User: The target is the sulfur reduction protein DsrE, from Bacteria candidate phyla.

Target sequence: MLDRWIRQVGVALAVTALGTFAAAEASHLSDNPKKHKIVYQLNEAGIEKARFVLGNIQNHINGVGTQHIEAVELVVFGPALKVFVTKDMDSAVRQILERLQTQGLSFGACGNTMRNFNLTLDQLVEGAKPLPQGGVVRLMELQEQGYINIHP

Starting binder: MNYFEELLEELQRLAEAKDYRGIRRFLRRVARRARRALDDSDYRNLKRIVKYLLEELEEGNFEVVRRLAKIFIRALRDAAERAARRAADDDDD

The predicted pose of the binder on its target:
């Protein structure tokens, strides 16, 4: 029974994708508080901007509470991606990002930007996933899945 | 080698081997122990990481799963340390 939790999480992920339809059908909103799906954009160069956006994500999680967050992703494209090259990463940015990742933040690195800068996945922060079709395609896809898009 | 380092190496080995069912079994075993040991907030955070791992696994992205293993084990270790501190405080009663 307890061994089924990860299989139930796997089924719940599939049901959550299909559950967008079920949530609409169940329309008993007073009994089923909405859990948020959130995507943040970061495309501007600089350590200060990165810290600001990461801080906003942390404030968002704290403000609504972890029980109300279904998914949170950061999509990084353009000059901002260089901030997350592990060899050169600012220690404060690293610490904030690692804290967010242990809270379940997904980190997407724009594949077009990676190619433009000749960056491989091994050079980027741990837990980064490549977005081979690009960051803006990812943003479009997530919004079609009901993610709220925030560009601080 | 400590327990969390062994867990990390096992999950990474499974991902390198593209062992779909082995990864699911591993995550199930660890999550079962985590549900019993962790507070609600730590468990919710771990579940989000597991959700991410399973999404990438279902898409066949084993290299991403291998890299996410470090995030997963770090989250588990940090949460287990918090749980151990709570148990020590309770033993003072």
């Amino acid at each position: 029974m307890l061994d089924r939790w990860i299989r139930q999480v796997g089924v719940a992920l599939a049901v959550t994708a299909l559950g967008t339809f079920a949530a609409a059908e169940a329309s008993h909103l007073s009994d089923n508080p909405k859990k948020h799906k959130i995507v943040y954009q970061l495309n501007e160069a600089g350590i200060e901007k990165a810290r600001f956006v990461l801080g906003n994500i942390q404030n968002h999680i704290n403000g609504v509470g972890t029980q109300h967050i279904e998914a949170v992703e950061l999509v990084v494209f353009g000059p901002a991606l260089k901030v997350f090259v592990t060899k050169d990463m600012d220690s404060a940015v690293r610490q904030i990002l690692e804290r967010l990742q242990t809270q379940g933040l997904s980190f997407g690195a724009c594949g077009n930007t990676m190619r433009n800068f000749n960056l491989t996945l091994d050079q980027l922060v741990e837990g980064a996933k490549p977005l081979p079709q690009g960051g803006v395609v990812r943003l479009m896809e997530l919004q079609e899945q009901g993610y709220i898009n925030i560009h601080p | 080698m400590n327990y969390f380092e062994e867990l990390l190496e096992e999950l990474q080995r499974l991902a390198e081997a593209k062992d779909y069912r082995g990864i699911r079994r591993f995550l199930r075993r660890v999550a079962r122990r985590a549900r019993r040991a962790l507070d609600d907030s730590d468990y919710r955070n771990l579940k989000r990481i597991v959700k991410y791992l399973l999404e990438e696994l279902e898409e066949g992205n084993f290299e991403v799963v291998r890299r996410l293993a470090k995030i997963f084990i770090r989250a588990l270790r940090d949460a287990a340390e918090r749980a151990a501190r709570r148990a020590a405080d309770d033993d003072d009663d």

All structures and binding effects discussed here come from computation, not measurement.

What happens with K47H, I49E and K51E in the binder?

Reply: The combination is predicted to be deleterious. Glu49 forms a salt bridge with the target's Lys129 but gives up the isoleucine's packing against Thr102. Position 51 loses its faint contact with target Glu70 and Ala71, and position 47 has no steady partner either way. The binder shifts, breaking its contacts from Arg44 to Thr66 and Asn45 to Gln103, which may outweigh the new charge pair.

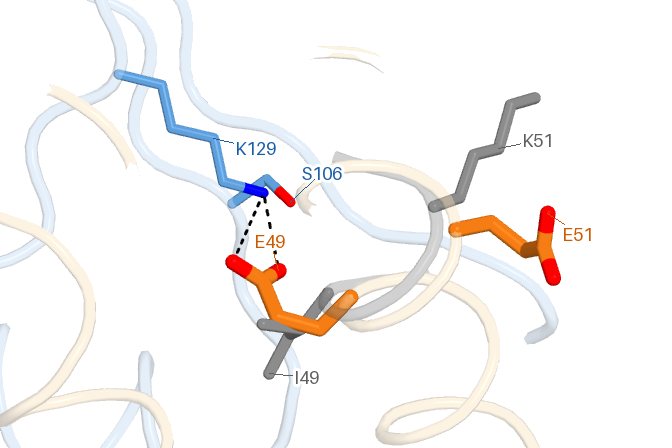
I49E and K51E near target Ser106 and Lys129, with old side chains gray, new ones orange and target residues blue. Only one of the repeated predictions is pictured each time, with dashes for its possible hydrogen bonds; the text goes by what most predictions agree on, which may be fewer bonds.

User: What about A37D, E63K and D90G?

Reply: These are predicted to be beneficial, and the variant becomes the current lead. Glu63, on the binder's fourth helix, sits near the target's like-charged Asp122, whereas Lys63 forms a salt bridge with it. Positions 37 and 90 make no steady contact. Replacing repulsion with attraction is a plausible explanation, though the swaps come together and the binder also moves.

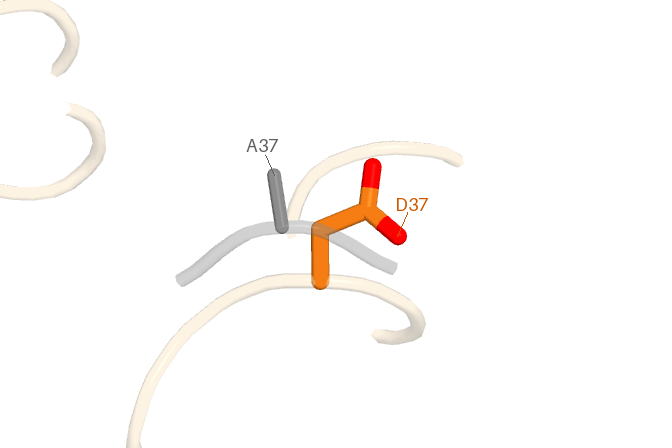
A37D, with no target residue close enough to draw.

User: And R35F, N45S and I71N?

Reply: The prediction is strongly deleterious, with no reliable placement of the binder. In the current lead, Arg35 rests against the target's Trp5, Asn45 against Gln103 and Ile71 against Gln101. A polar asparagine may be a poor substitute for isoleucine's hydrophobic surface, but the blame cannot be assigned to one swap.

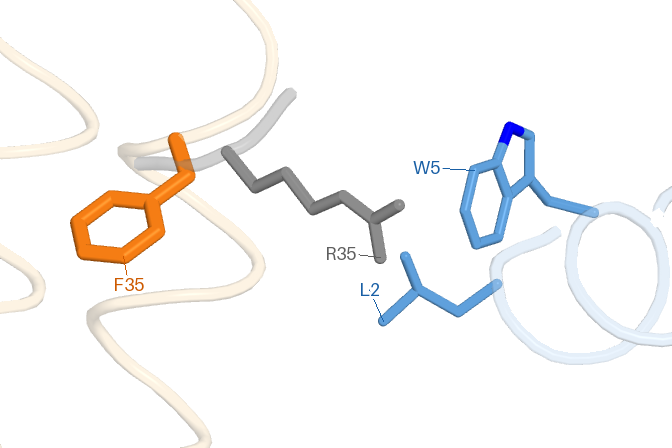
R35F laid onto the earlier design's pose, near target Leu2 and Trp5.

User: What does R32V do alone?

Reply: It is predicted to be neutral, so the current lead stays. Arg32, on the second helix, has no steady partner, and valine only grazes the target's Val15 and Thr20, apparently too lightly to matter.

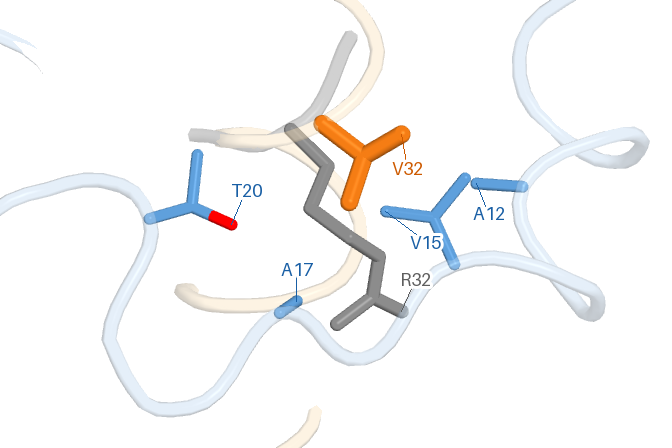
R32V near target Ala12, Val15, Ala17 and Thr20.

User: How does Y52E fare?

Reply: This swap is predicted to be deleterious. Tyr52, on the third helix, lies against the target's Ser106. Glutamate keeps that contact and adds a hydrogen bond to it and a salt bridge with Lys129. However, the binder shifts, and although it gains packing on target Trp5, its Ser41 and Arg44 lose their hydrogen bonds to Thr66. Local gains may cost more elsewhere.

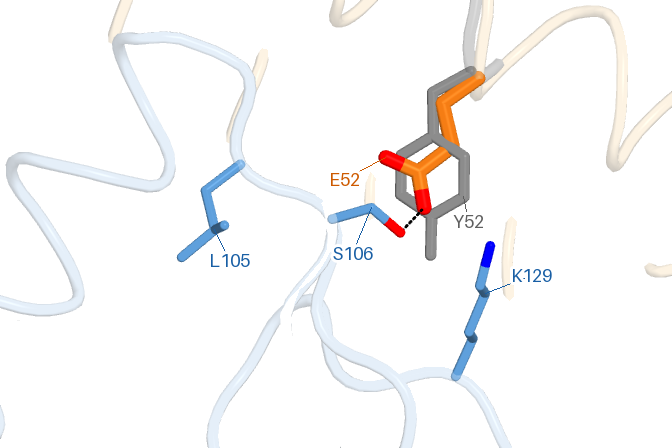
Y52E beside target Leu105, Ser106 and Lys129.

User: And Y52Q, at the same position?

Reply: Glutamine is predicted to be beneficial, giving a new lead. It keeps the packing on target Ser106 and adds a hydrogen bond to the backbone of Gly104. Glutamate is similar in size, so the difference probably lies in the uncharged amide, which can donate a hydrogen bond to a backbone carbonyl as a carboxylate cannot.

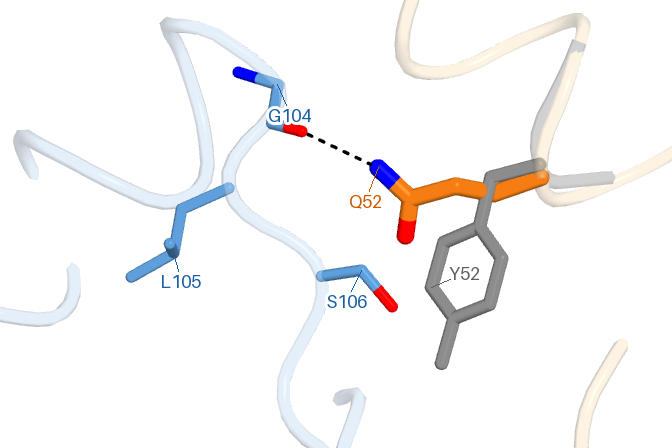
Y52Q beside target Gly104, Leu105 and Ser106.

User: What about L38F, D40K and N45S?

Reply: Together they are predicted to be deleterious. Positions 38 and 40 have no steady target contact before or after, and Ser45 touches the target's Gln103 as asparagine does. The binder moves and its Ser41 loses the hydrogen bond to Thr66, which may contribute, but the swapped residues' own contacts do not explain the result.

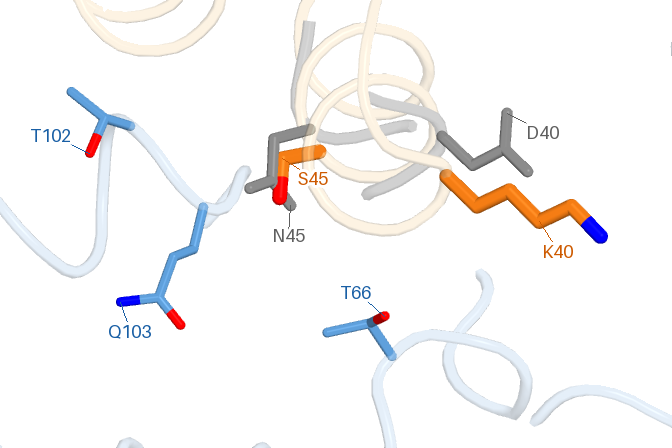
N45S and D40K near target Thr66, Thr102 and Gln103.

User: Suppose L38F comes with K51R and D78L instead?

Reply: That set is predicted to be beneficial and is carried forward. Phe38, in the loop before the third helix, now meets the target's Trp5. Arg51 keeps lysine's salt bridge with Glu70, lies against Glu70 and Ala71, and hydrogen-bonds to Tyr147, as suits its broad guanidinium group. Leu78 brings a nonpolar surface to Thr102, where aspartate has no steady contact. The binder's Tyr3 also gains contacts with target Arg4 and Gln8. Any of these could help, though Phe38 does not engage Trp5 in the previous variant, so its role seems to depend on context.

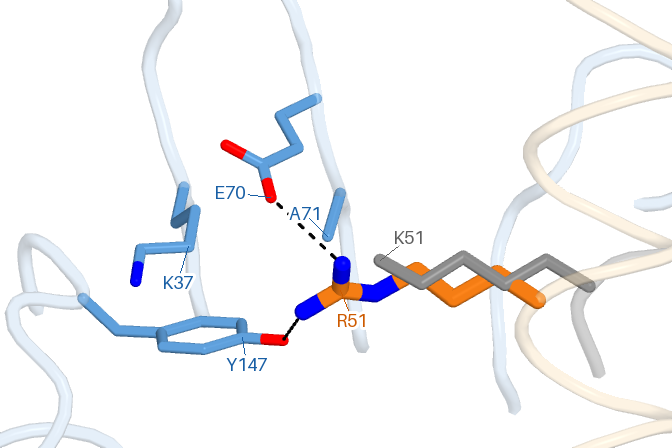
K51R among target Lys37, Glu70, Ala71 and Tyr147.

User: What follows from E6M, N45S and D89R?

Reply: A neutral effect is predicted, and the current lead stands. Met6 gives up glutamate's salt bridge with the target's Arg4, Ser45 still touches Gln103, and position 89 has no steady partner. That bridge looks dispensable, and serine seems tolerable at 45 in this setting.

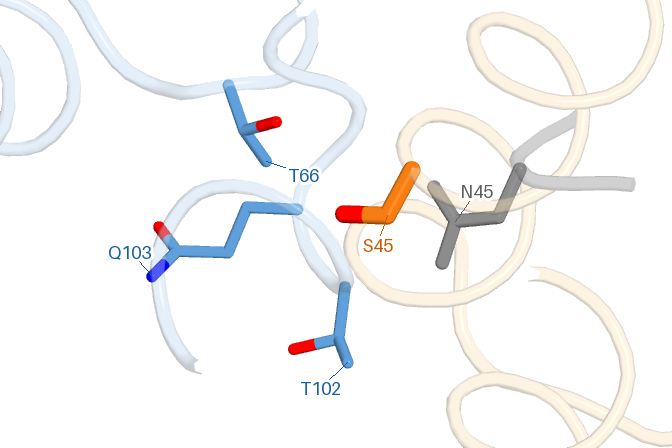
N45S near target Thr66, Thr102 and Gln103.

User: And N2D, R35K and D93N?

Reply: These are predicted to be neutral too. Asp2 loses asparagine's glancing contact with the target's Gln8, while positions 35 and 93 have no steady contact in either design. Little changes at the interface, and the swaps are not kept.

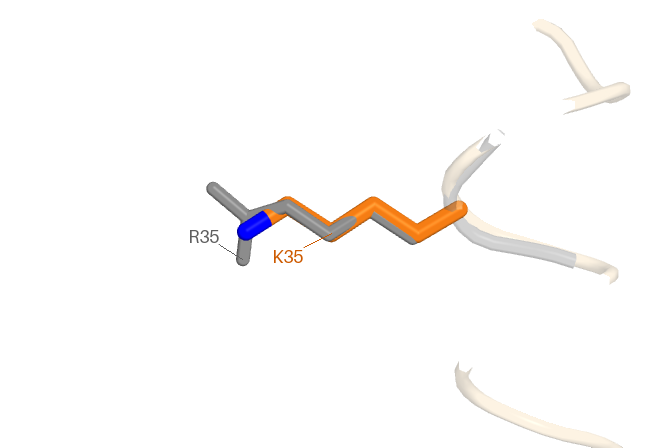
R35K, with no target residue within drawing range.

User: How about Y3N, R67L and L76T?

Reply: This variant is predicted to be strongly deleterious, and its bound position cannot be modelled with confidence. In the current lead, Tyr3 contacts the target's Arg4 and Gln8, and Leu76 rests on Trp5. Arg67 hydrogen-bonds to the backbone of Leu121, Leu124 and Val125 and pairs with Asp122. Leucine cannot make those polar bonds, and the other swaps shrink packing side chains, so separate patches probably weaken at once.

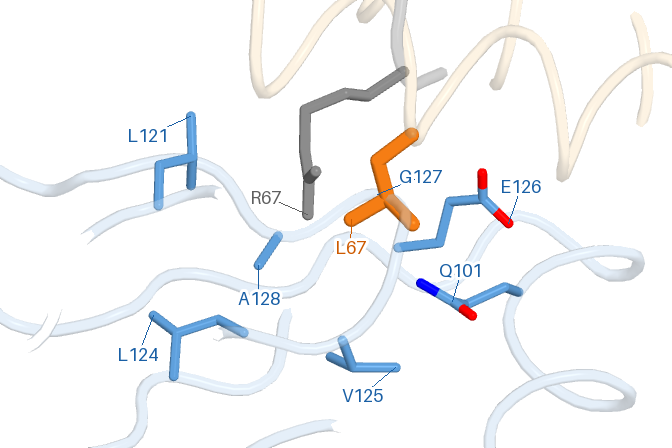
R67L laid onto the earlier design's pose, near target Gln101, Leu121 and Leu124 through Ala128.

User: What does D39S do?

Reply: Its predicted effect is neutral, leaving the current lead in place. This loop position has no steady target contact with either side chain. As the binder shifts, its Ile71 gains packing on Glu126 and its Glu56 loses packing on Lys129, apparently an even trade.

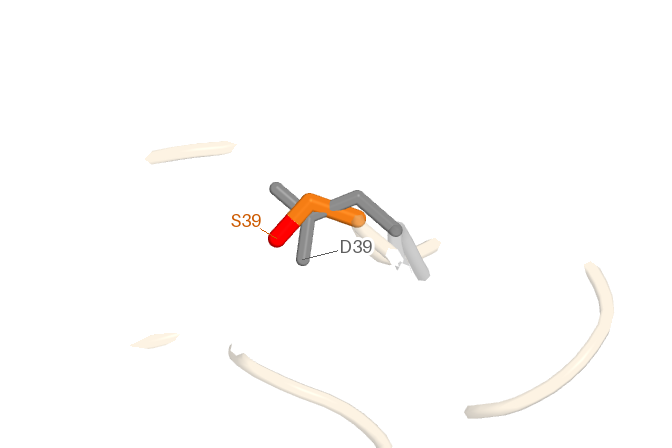
D39S, with no target residue near enough to show.

User: What about D37A, E56M and K63E?

Reply: They are predicted to be neutral and are not adopted. Ala37 loses the hydrogen bond that Asp37 now makes to the target's Trp5. Met56 and Glu63 still lie against Lys129 and Leu121, respectively, but the salt bridges to Lys129 and Asp122 disappear. The contacts do not explain why this costs so little. Since two earlier swaps are reversed here, the result cautions against treating Lys63 as essential.

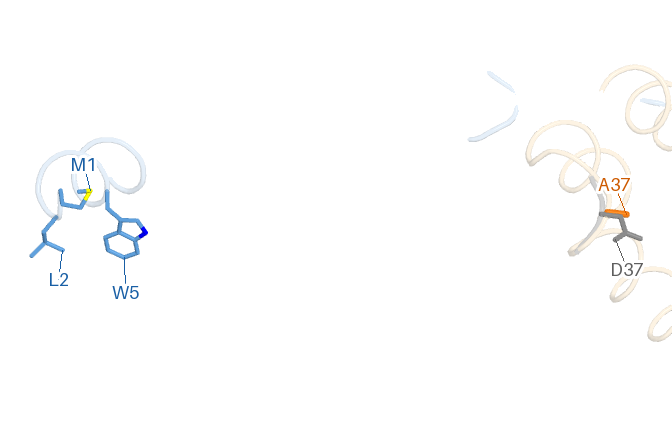
D37A near target Met1, Leu2 and Trp5.

User: And R44H, K70Q and D89E?

Reply: The prediction is again neutral, so the current lead is unchanged. His44 keeps the packing on the target's Thr66 and Gln67 but hydrogen-bonds to Lys35 instead of Thr66. Gln70 stays against Glu126 without lysine's salt bridge, and position 89 still has no partner. Preserved packing may be enough at these sites.

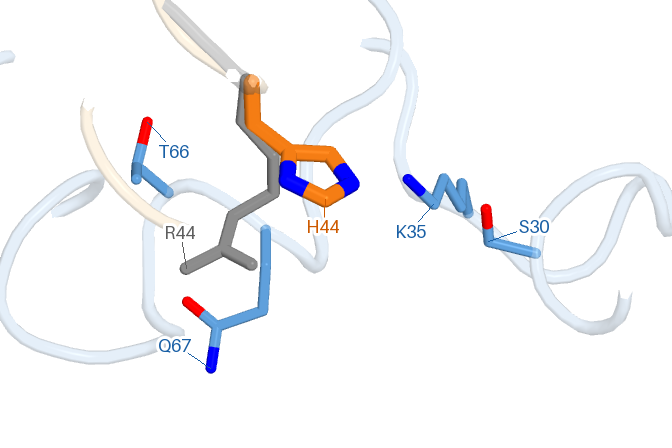
R44H near target Ser30, Lys35, Thr66 and Gln67.

User: What happens with R44D, R67L and E81I?

Reply: The set is predicted to be deleterious and is dropped. Asp44 still hydrogen-bonds to the target's Thr66 and adds a bond to the Gln67 backbone, while Ile81 loses glutamate's contact with Val9. Leu67 keeps only the packing on Leu121, losing arginine's backbone hydrogen bonds and its salt bridge with Asp122. The binder's Lys63 also parts from Asp122, and its Leu68 from Gly127. Both variants containing R67L fare poorly, which implicates that swap without isolating it.

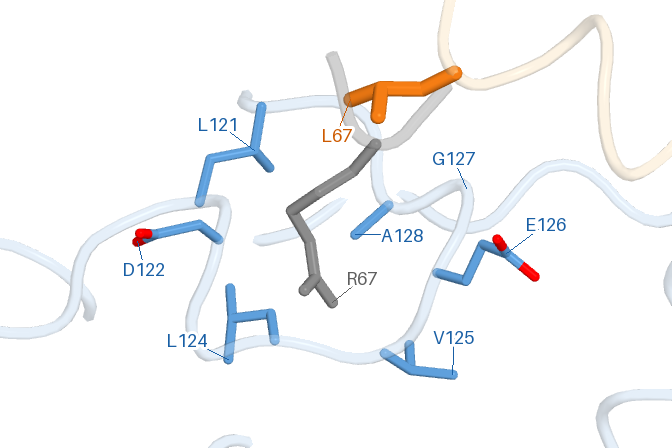
R67L beside target Leu121, Asp122 and Leu124 through Ala128.

User: Which design comes out best, and what does this target want?

Reply: The best carries A37D, L38F, K51R, Y52Q, E63K, D78L and D90G. It is predicted to be far better than the start, with a confidently modelled interface.

Final binder: MNYFEELLEELQRLAEAKDYRGIRRFLRRVARRARRDFDDSDYRNLKRIVRQLLEELEEGNFKVVRRLAKIFIRALRLAAERAARRAADGDDD

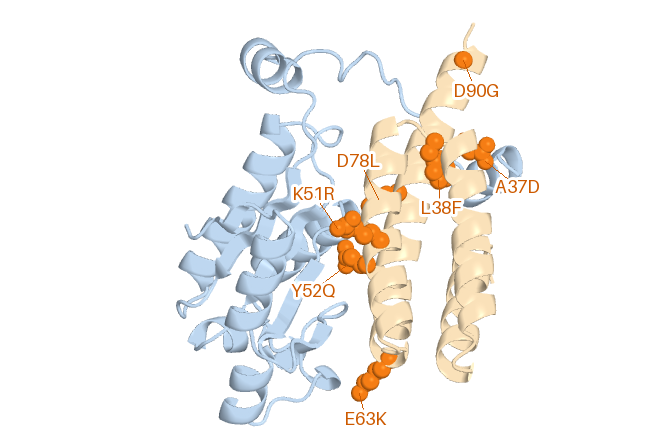
The final complex, with the target pale blue, the binder pale orange and side chains that differ from the start as orange spheres.

The predictions favor hydrogen-bond donors facing the target's backbone: binder Arg67 at Leu121, Leu124 and Val125, Arg48 at Thr66, Ile69 and Gln103, and Gln52 at Gly104. Only Gln52 is supported by a single swap, and Arg48 is never varied. Arg51 suits the target's Glu70 and Tyr147.

They also favor nonpolar side chains at binder positions 49, 71 and 78, against target Gln101 and Thr102, and aromatic or aliphatic ones at 4, 38 and 76, around Trp5. The salt bridges from binder positions 6, 56, 63 and 70 appear more negotiable.

The changes to avoid are glutamate at 52 and, less certainly, glutamate at 49, leucine at 67, and small polar residues at 3, 71 or 76. In these predictions, a new salt bridge to the target's Lys129 does not pay off when the binder's hold around Thr66 loosens.